User: The target is a VRR-NUC domain-containing protein from Bacillota: MKAPSESAEQIELFRWAGYSRGKYPELELMHHIPNGGKRSEIEAARFKREGVLAGVSDIFLPVARGKYHGLYIEMKAQKGKVSDHQKWWIEEVTKQGYLAEVCYGWEMAKDVIVNYLEVTL

The starting binder is a nanobody: QVQLQESGGGLVQAGGSLRLSCAASGRTSSIRSMGWFRQAPGKEREFVATINLDIGLTYYTDSVKGRFTISRDNAKNTVYLQMNSLKPDDTAVYYCAASNGPSALGIKEEQYDYWGQGTQVTVSS

The predicted pose of the binder on its target:
């Protein structure tokens, strides 16, 4: 059986988030940063001029908790690898006071998001 | 530059409990997360549990959820694995590992920079 793709995992996460907004209203702010996908050379050049930045994490929750200004999630399928650009992004936003996580599958991402939202400090 | 020392392993009857400890020494200020892996005879080493040292986020492999609890004592640079309701299938060498990040957790071996020598846990029927 094929393991779910990164996209399939991300779709499941946002489905869960939709059902869970009653308990966690903050999930209304969670969104995908569409930094990947197929593009023509002309489109890729235009997006670059428009400010697309390699490595930016797939998901952002702009909700402050404790000392952190928000949570970035890099979504991966179970066998996915983190690129050097993705490592760079995670490192840099951590320096800026964001929490950043690499999550392998939607259930890990859900647990991380719930734990983050439930931080009292 | 970081040394990890596990303790608390041993022999226990099924249904029993053990608490593993992992003390970190050396340049510990760079550590973002610590975790436990285990390797049973004839099997690949597998992830068990991890904890972020800054805000205490945790994550567990499915087979130990509800039975094992990872916790930290930052003043002692130590993490613990409380193992309850032990089963013979939990028999393994348990390894402590530590990661410098950048992510706040790690479930893959390649995310960990330092490893302990392991402690044997044996669960008899």
């Amino acid at each position: 059986m094929k393991a779910p793709s990164e996209s399939a995992e991300q779709i499941e996460l946002f489905r869960w988030a939709g059902y869970s907004r009653g308990k966690y209203p903050e999930l209304e702010l969670m969104h995908h940063i569409p930094n990947g996908g197929k593009r023509s050379e002309i489109e890729a050049a235009r997006f670059k001029r428009e400010g697309v930045l390699a490595g930016v994490s797939d998901i952002f929750l702009p909700v402050a908790r404790g000392k952190y200004h928000g949570l970035y999630i890099e979504m991966k399928a179970q066998k996915g690898k983190v690129s050097d650009h993705q490592k760079w992004w995670i490192e840099e936003v951590t320096k800026q006071g964001y929490l950043a996580e690499v999550c392998y599958g939607w259930e890990m991402a859900k647990d991380v998001i719930v734990n983050y939202l439930e931080v009292t400090l | 530059q970081v040394q990890l020392q596990e303790s608390g392993g041993g022999l226990v009857q099924a249904g029993g409990s053990l608490r593993l400890s992992c003390a970190a020494s050396g340049r510990t200020s760079s550590i973002r997360s610590m975790g436990w892996f285990r390797q049973a005879p004839g099997k690949e080493r597998e992830f068990v549990a991890t904890i972020n040292l800054d805000i205490g986020l945790t994550y567990y492999t499915d087979s130990v959820k509800g039975r094992f609890t990872i916790s930290r004592d930052n003043a002692k640079n130590t993490v613990y694995l409380q193992m309850n309701s032990l089963k013979p299938d939990d028999t393994a060498v348990y390894y402590c590992a530590a990661s410098n990040g950048p992510s706040a957790l790690g479930i893959k071996e390649e995310q960990y920079d330092y490893w302990g020598q392991g402690t044997q846990v044996t669960v008899s029927s």

Where do they meet?

Reply: The binder's CDR2 lies against target Lys67 and Tyr68, in a loop, and the helix bearing Met108, Asp111 and Asn115. CDR3 follows the target strand around Glu101 and reaches another helix at Ile90 and Glu91. Numbering is sequential along each chain. All structures and binding outcomes here are computed predictions, not measurements.

User: What does the binder mutation p.Asp54Val do?

Reply: The modelled interaction gets much weaker. In CDR2, Asp54 forms a salt bridge with target Lys67 and a hydrogen bond to Tyr68. Valine's side chain can make neither, a likely cause, though this variant cannot be placed reliably on the target.

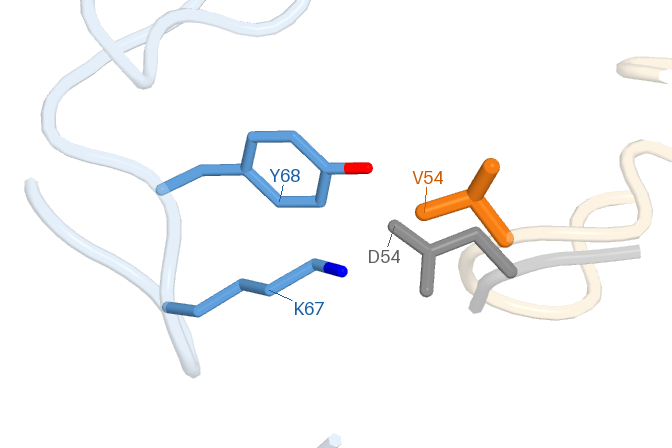
Position 54 in p.Asp54Val, with the old side chain gray, the new one orange, and target Lys67 and Tyr68 blue. Dashes in these pictures mark polar contacts in a single prediction; only those that persist from model to model count as bonds in the text.

User: And p.Tyr59His?

Reply: Predicted strength hardly changes, so the starting design remains the baseline. Histidine keeps this CDR2 position against target Met108 but loses the packing with Asp111, which appears dispensable.

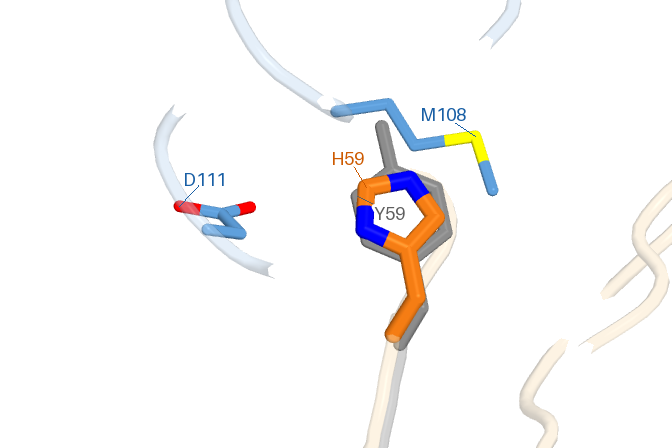
The p.Tyr59His mutation beside target Met108 and Asp111.

User: How does p.Leu57Ile fare?

Reply: The modelled interaction gets stronger, and this variant becomes the baseline. Leucine at this CDR2 position rests against target Asn115; isoleucine also reaches Tyr116. Meanwhile, binder Ser103 gains hydrogen bonds to target Glu101 and the Val102 backbone, while binder Ala104 loses contact with target Leu99 and Ala100. The benefit may therefore be partly indirect.

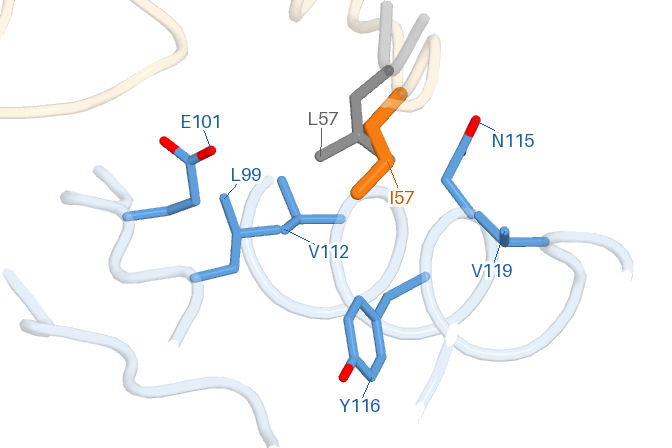
The p.Leu57Ile mutation among target Val112, Asn115 and Tyr116.

User: What about p.Asn52Gln?

Reply: The modelled interaction holds steady, and asparagine stays. Asn52, in CDR2, only grazes target Leu99 and Glu101. The longer glutamine hydrogen-bonds to target Tyr68, apparently too little to matter.

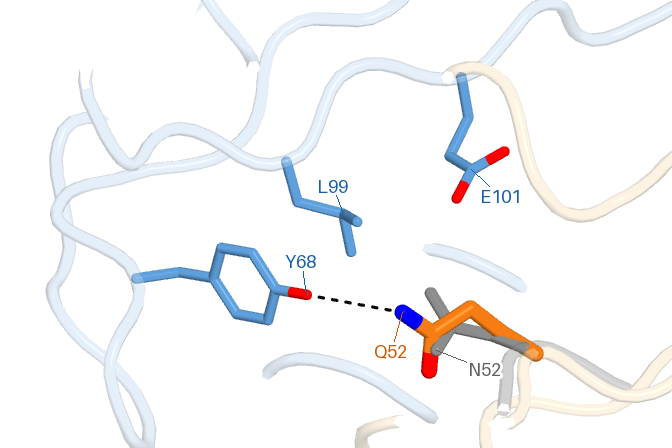
Target Tyr68, Leu99 and Glu101 around p.Asn52Gln.

User: What does p.Asp54Val do on this baseline?

Reply: It makes the modelled interaction far weaker. Valine rests against target Tyr68, but aspartate's hydrogen bond to it and salt bridge to Lys67 are gone. Binder framework residue Lys65 also loses its salt bridge with target Asp111. Nonpolar contact seems a poor substitute for these polar links.

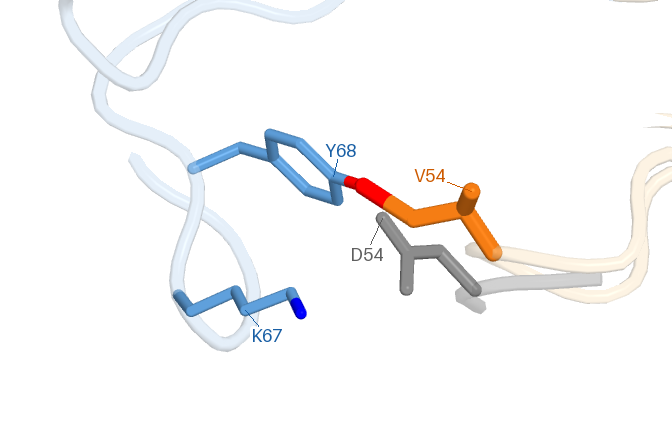
The p.Asp54Val mutation beside target Lys67 and Tyr68.

User: And p.Asn52Arg?

Reply: A stronger modelled interaction makes this the new baseline. Where asparagine made only glancing contact, arginine hydrogen-bonds to target Tyr68, lies along Leu99 and forms a salt bridge with Glu101. Glutamine also reaches Tyr68 without benefit, so the positive charge and longer packing surface probably make the difference.

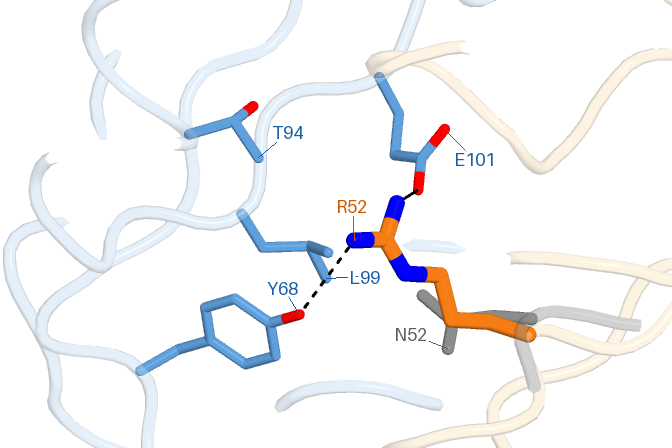
Target Tyr68, Leu99 and Glu101 around p.Asn52Arg.

User: What happens with p.Ile57Glu?

Reply: The predicted interaction weakens sharply. Isoleucine's packing against target Asn115 gives way to a negative charge near target Glu101, suggesting repulsion. Binder Asp54 also loses its salt bridge to target Lys67.

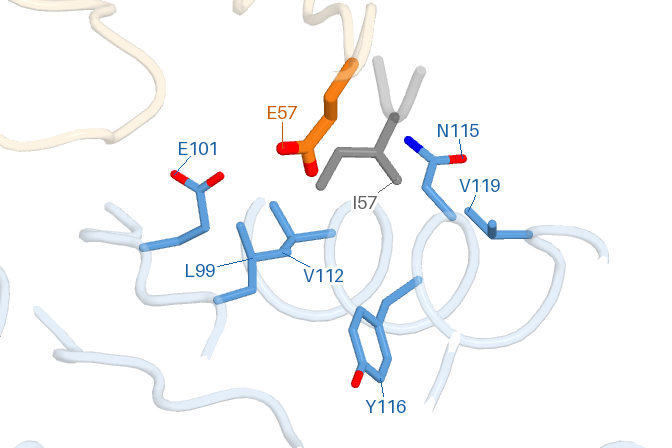
The p.Ile57Glu mutation among target Glu101, Asn115 and Tyr116.

User: How about p.Ile107Val?

Reply: Modelled strength is about the same, and isoleucine stays. Both side chains pack this CDR3 position against target Tyr104 and Met108, so being one carbon smaller seems tolerable.

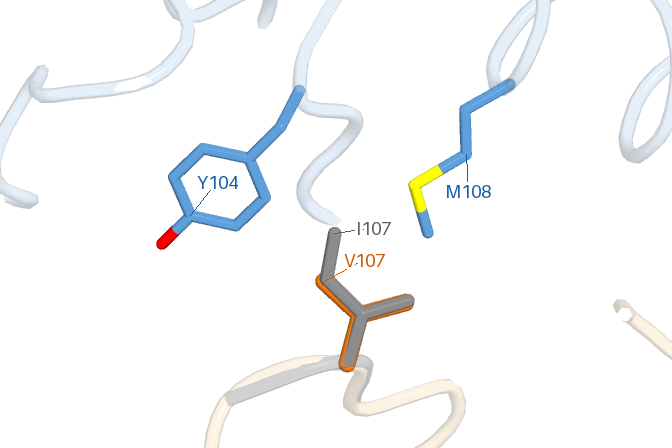
The p.Ile107Val mutation beside target Tyr104 and Met108.

User: And the reversal, p.Ile57Leu?

Reply: The modelled interaction gets weaker, so Ile57 is retained. Leucine keeps the contact with target Asn115 and adds Tyr116, while binder Ile55 loses its own contact with that tyrosine. Touching Tyr116 from position 57 thus cannot explain the preference. Isoleucine, branched nearer the backbone, may simply fit the loop better.

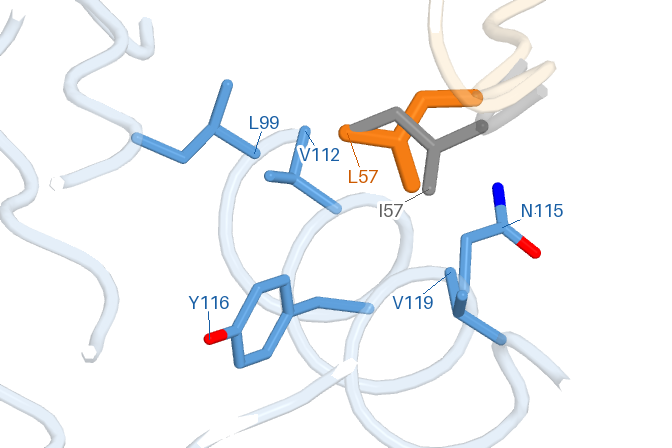
Target Val112, Asn115 and Tyr116 around p.Ile57Leu.

User: What does p.Tyr59Leu do?

Reply: It leaves the modelled interaction essentially unchanged, and tyrosine stays. Leucine preserves the packing against target Met108 and Asp111 and adds Val112. An aromatic ring appears unnecessary here.

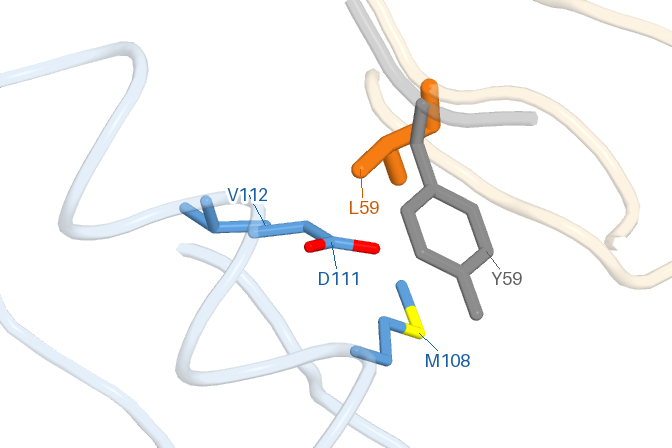
The p.Tyr59Leu mutation with target Met108, Asp111 and Val112.

User: What about p.Pro102Ala?

Reply: The modelled interaction strengthens, and Ala102 joins the baseline. In CDR3, proline sits against target Ile90, Glu91 and Thr94; alanine keeps Glu91 and Thr94. The contacts do not explain the gain, though removing proline's ring may let the backbone settle more comfortably.

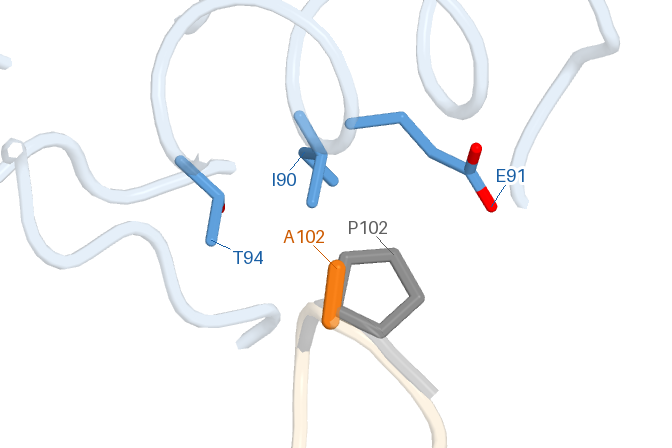
Target Ile90, Glu91 and Thr94 around p.Pro102Ala.

User: How does p.Asp54Gln fare?

Reply: This variant has a weaker modelled interaction. Glutamine only brushes target Lys67 and Tyr68, giving up aspartate's salt bridge and hydrogen bond, and binder Arg52 loses its bond to that tyrosine too. Polarity alone seems insufficient without aspartate's charge or shorter reach.

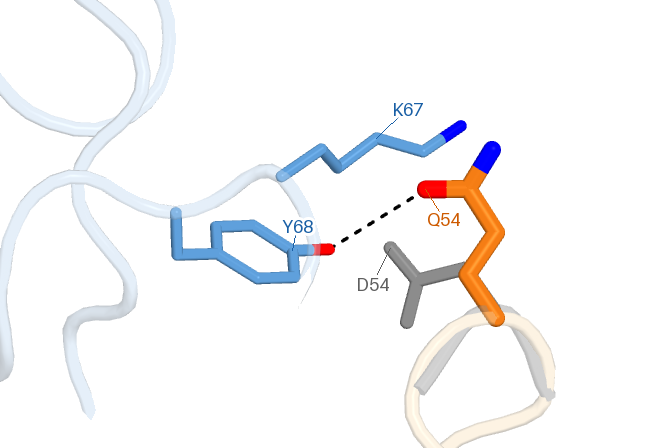
The p.Asp54Gln mutation beside target Lys67 and Tyr68.

User: And p.Leu105Glu?

Reply: The modelled interaction becomes much weaker. Leu105, in CDR3, packs against target Glu101 and Val112 and hydrogen-bonds to Glu101 through its backbone. Glutamate scarcely engages the strand, and binder Ser103 also loses its bond to Glu101. Repulsion between the acids is a plausible cause.

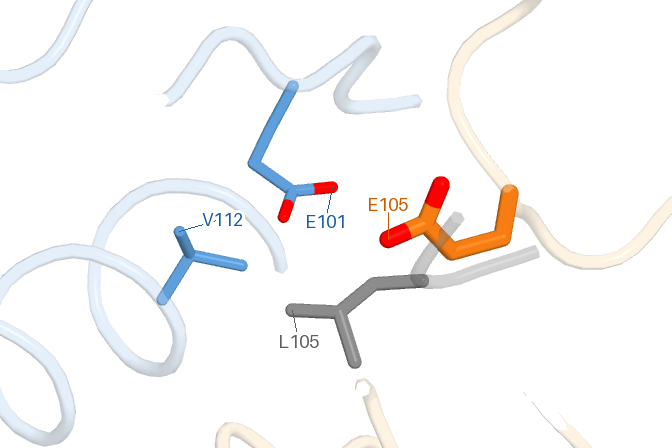
The p.Leu105Glu mutation with target Glu101 and Val112.

User: What happens with p.Ser33Gly?

Reply: The predicted interaction gets stronger, so Gly33 enters the baseline. Neither residue at this CDR1 position touches the target consistently, leaving the gain unexplained by contacts. Glycine might give neighbouring loops room to adjust.

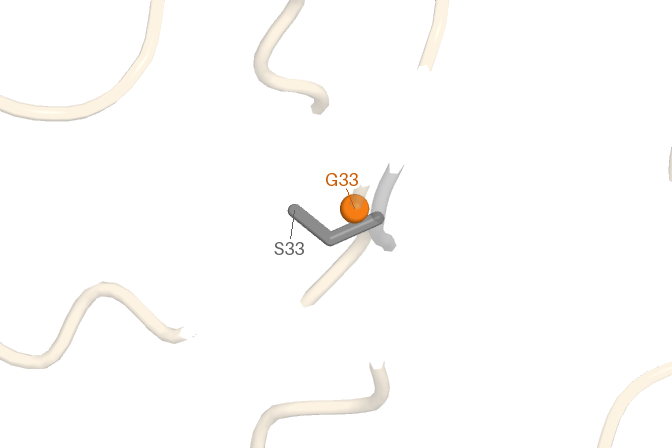
The p.Ser33Gly mutation, with no target residue near enough to draw.

User: How about p.Leu105His?

Reply: It greatly weakens the modelled interaction. Histidine retains leucine's contacts with target Glu101 but loses Val112. Binder Ser103 and Ala104 lose hydrogen bonds to Glu101, as binder Arg52 does to target Tyr68. A polar ring may fit poorly here and unsettle the surrounding network.

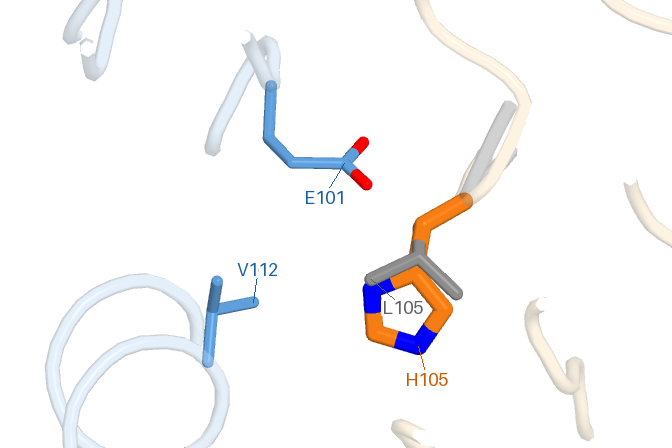
Target Glu101 and Val112 beside p.Leu105His.

User: What does p.Ala102Val do?

Reply: The modelled interaction gets weaker, and alanine stays. In this baseline, alanine touches target Ile90, Glu91 and Thr94; valine trades Thr94 for Lys87. Despite added contacts elsewhere, binder Asp54 loses its salt bridge to target Lys67, and binder Arg52 its bond to target Tyr68. The branched side chain may shift how the whole binder sits.

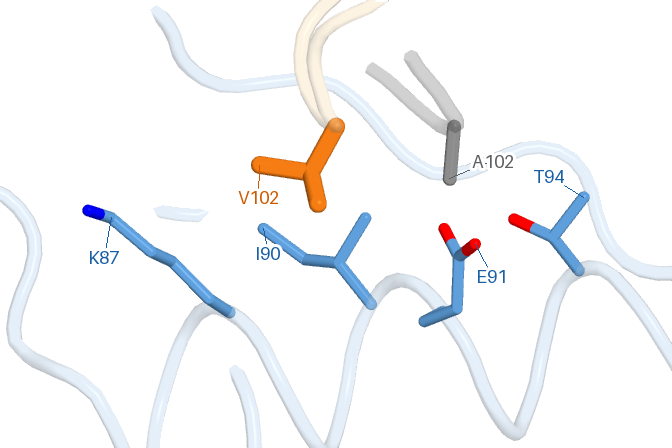
The p.Ala102Val mutation among target Lys87, Ile90, Glu91 and Thr94.

User: And p.Leu105Phe?

Reply: The predicted interaction is weaker, so leucine remains. Phenylalanine keeps the contacts with target Glu101 and Val112, but binder Ala104 loses its backbone hydrogen bond to Glu101. Preserved nonpolar packing may explain why this bulky ring costs less than histidine or glutamate.

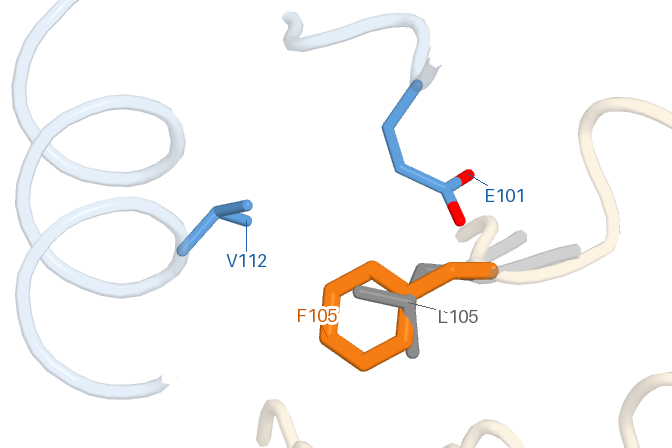
The p.Leu105Phe mutation beside target Glu101 and Val112.

User: Which design comes out best overall?

Reply: The one combining p.Ser33Gly, p.Asn52Arg, p.Leu57Ile and p.Pro102Ala. Its modelled interaction is far stronger than the starting design's, and its interface is predicted with confidence. Its sequence is: QVQLQESGGGLVQAGGSLRLSCAASGRTSSIRGMGWFRQAPGKEREFVATIRLDIGITYYTDSVKGRFTISRDNAKNTVYLQMNSLKPDDTAVYYCAASNGASALGIKEEQYDYWGQGTQVTVSS

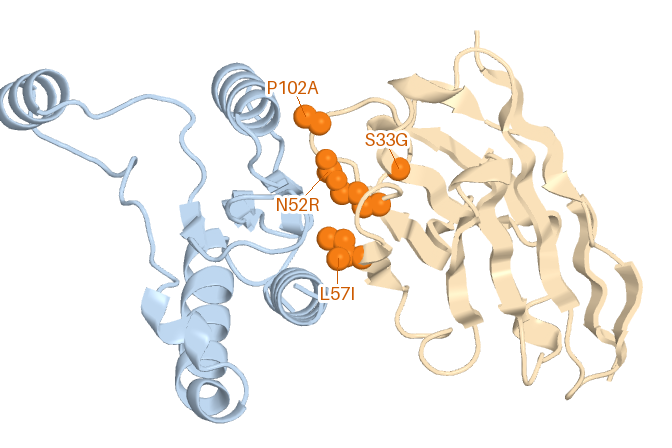
The final complex, with the target pale blue, the binder pale orange, and side chains that differ from the start as orange spheres.

User: What does this target want from a binder?

Reply: In CDR2, the predictions favor complementary charges: a short acid at 54 for target Lys67 and Tyr68, and a long, positive arginine at 52 for target Glu101, Leu99 and Tyr68. Nearby, they prefer isoleucine at 57 against target Asn115.

In CDR3, they favor a small alanine at 102 against the target helix, hydrogen bonds from binder residues 103 to 105 to target Glu101, and leucine at 105 against target Val112. Binder positions 59 and 107, both against target Met108, tolerate the alternatives tried, while glycine at 33 seems to help indirectly.

The predictions argue against replacing binder Asp54 with a neutral residue, placing acids at 57 or 105 near target Glu101, or introducing valine at 102 or aromatic rings at 105.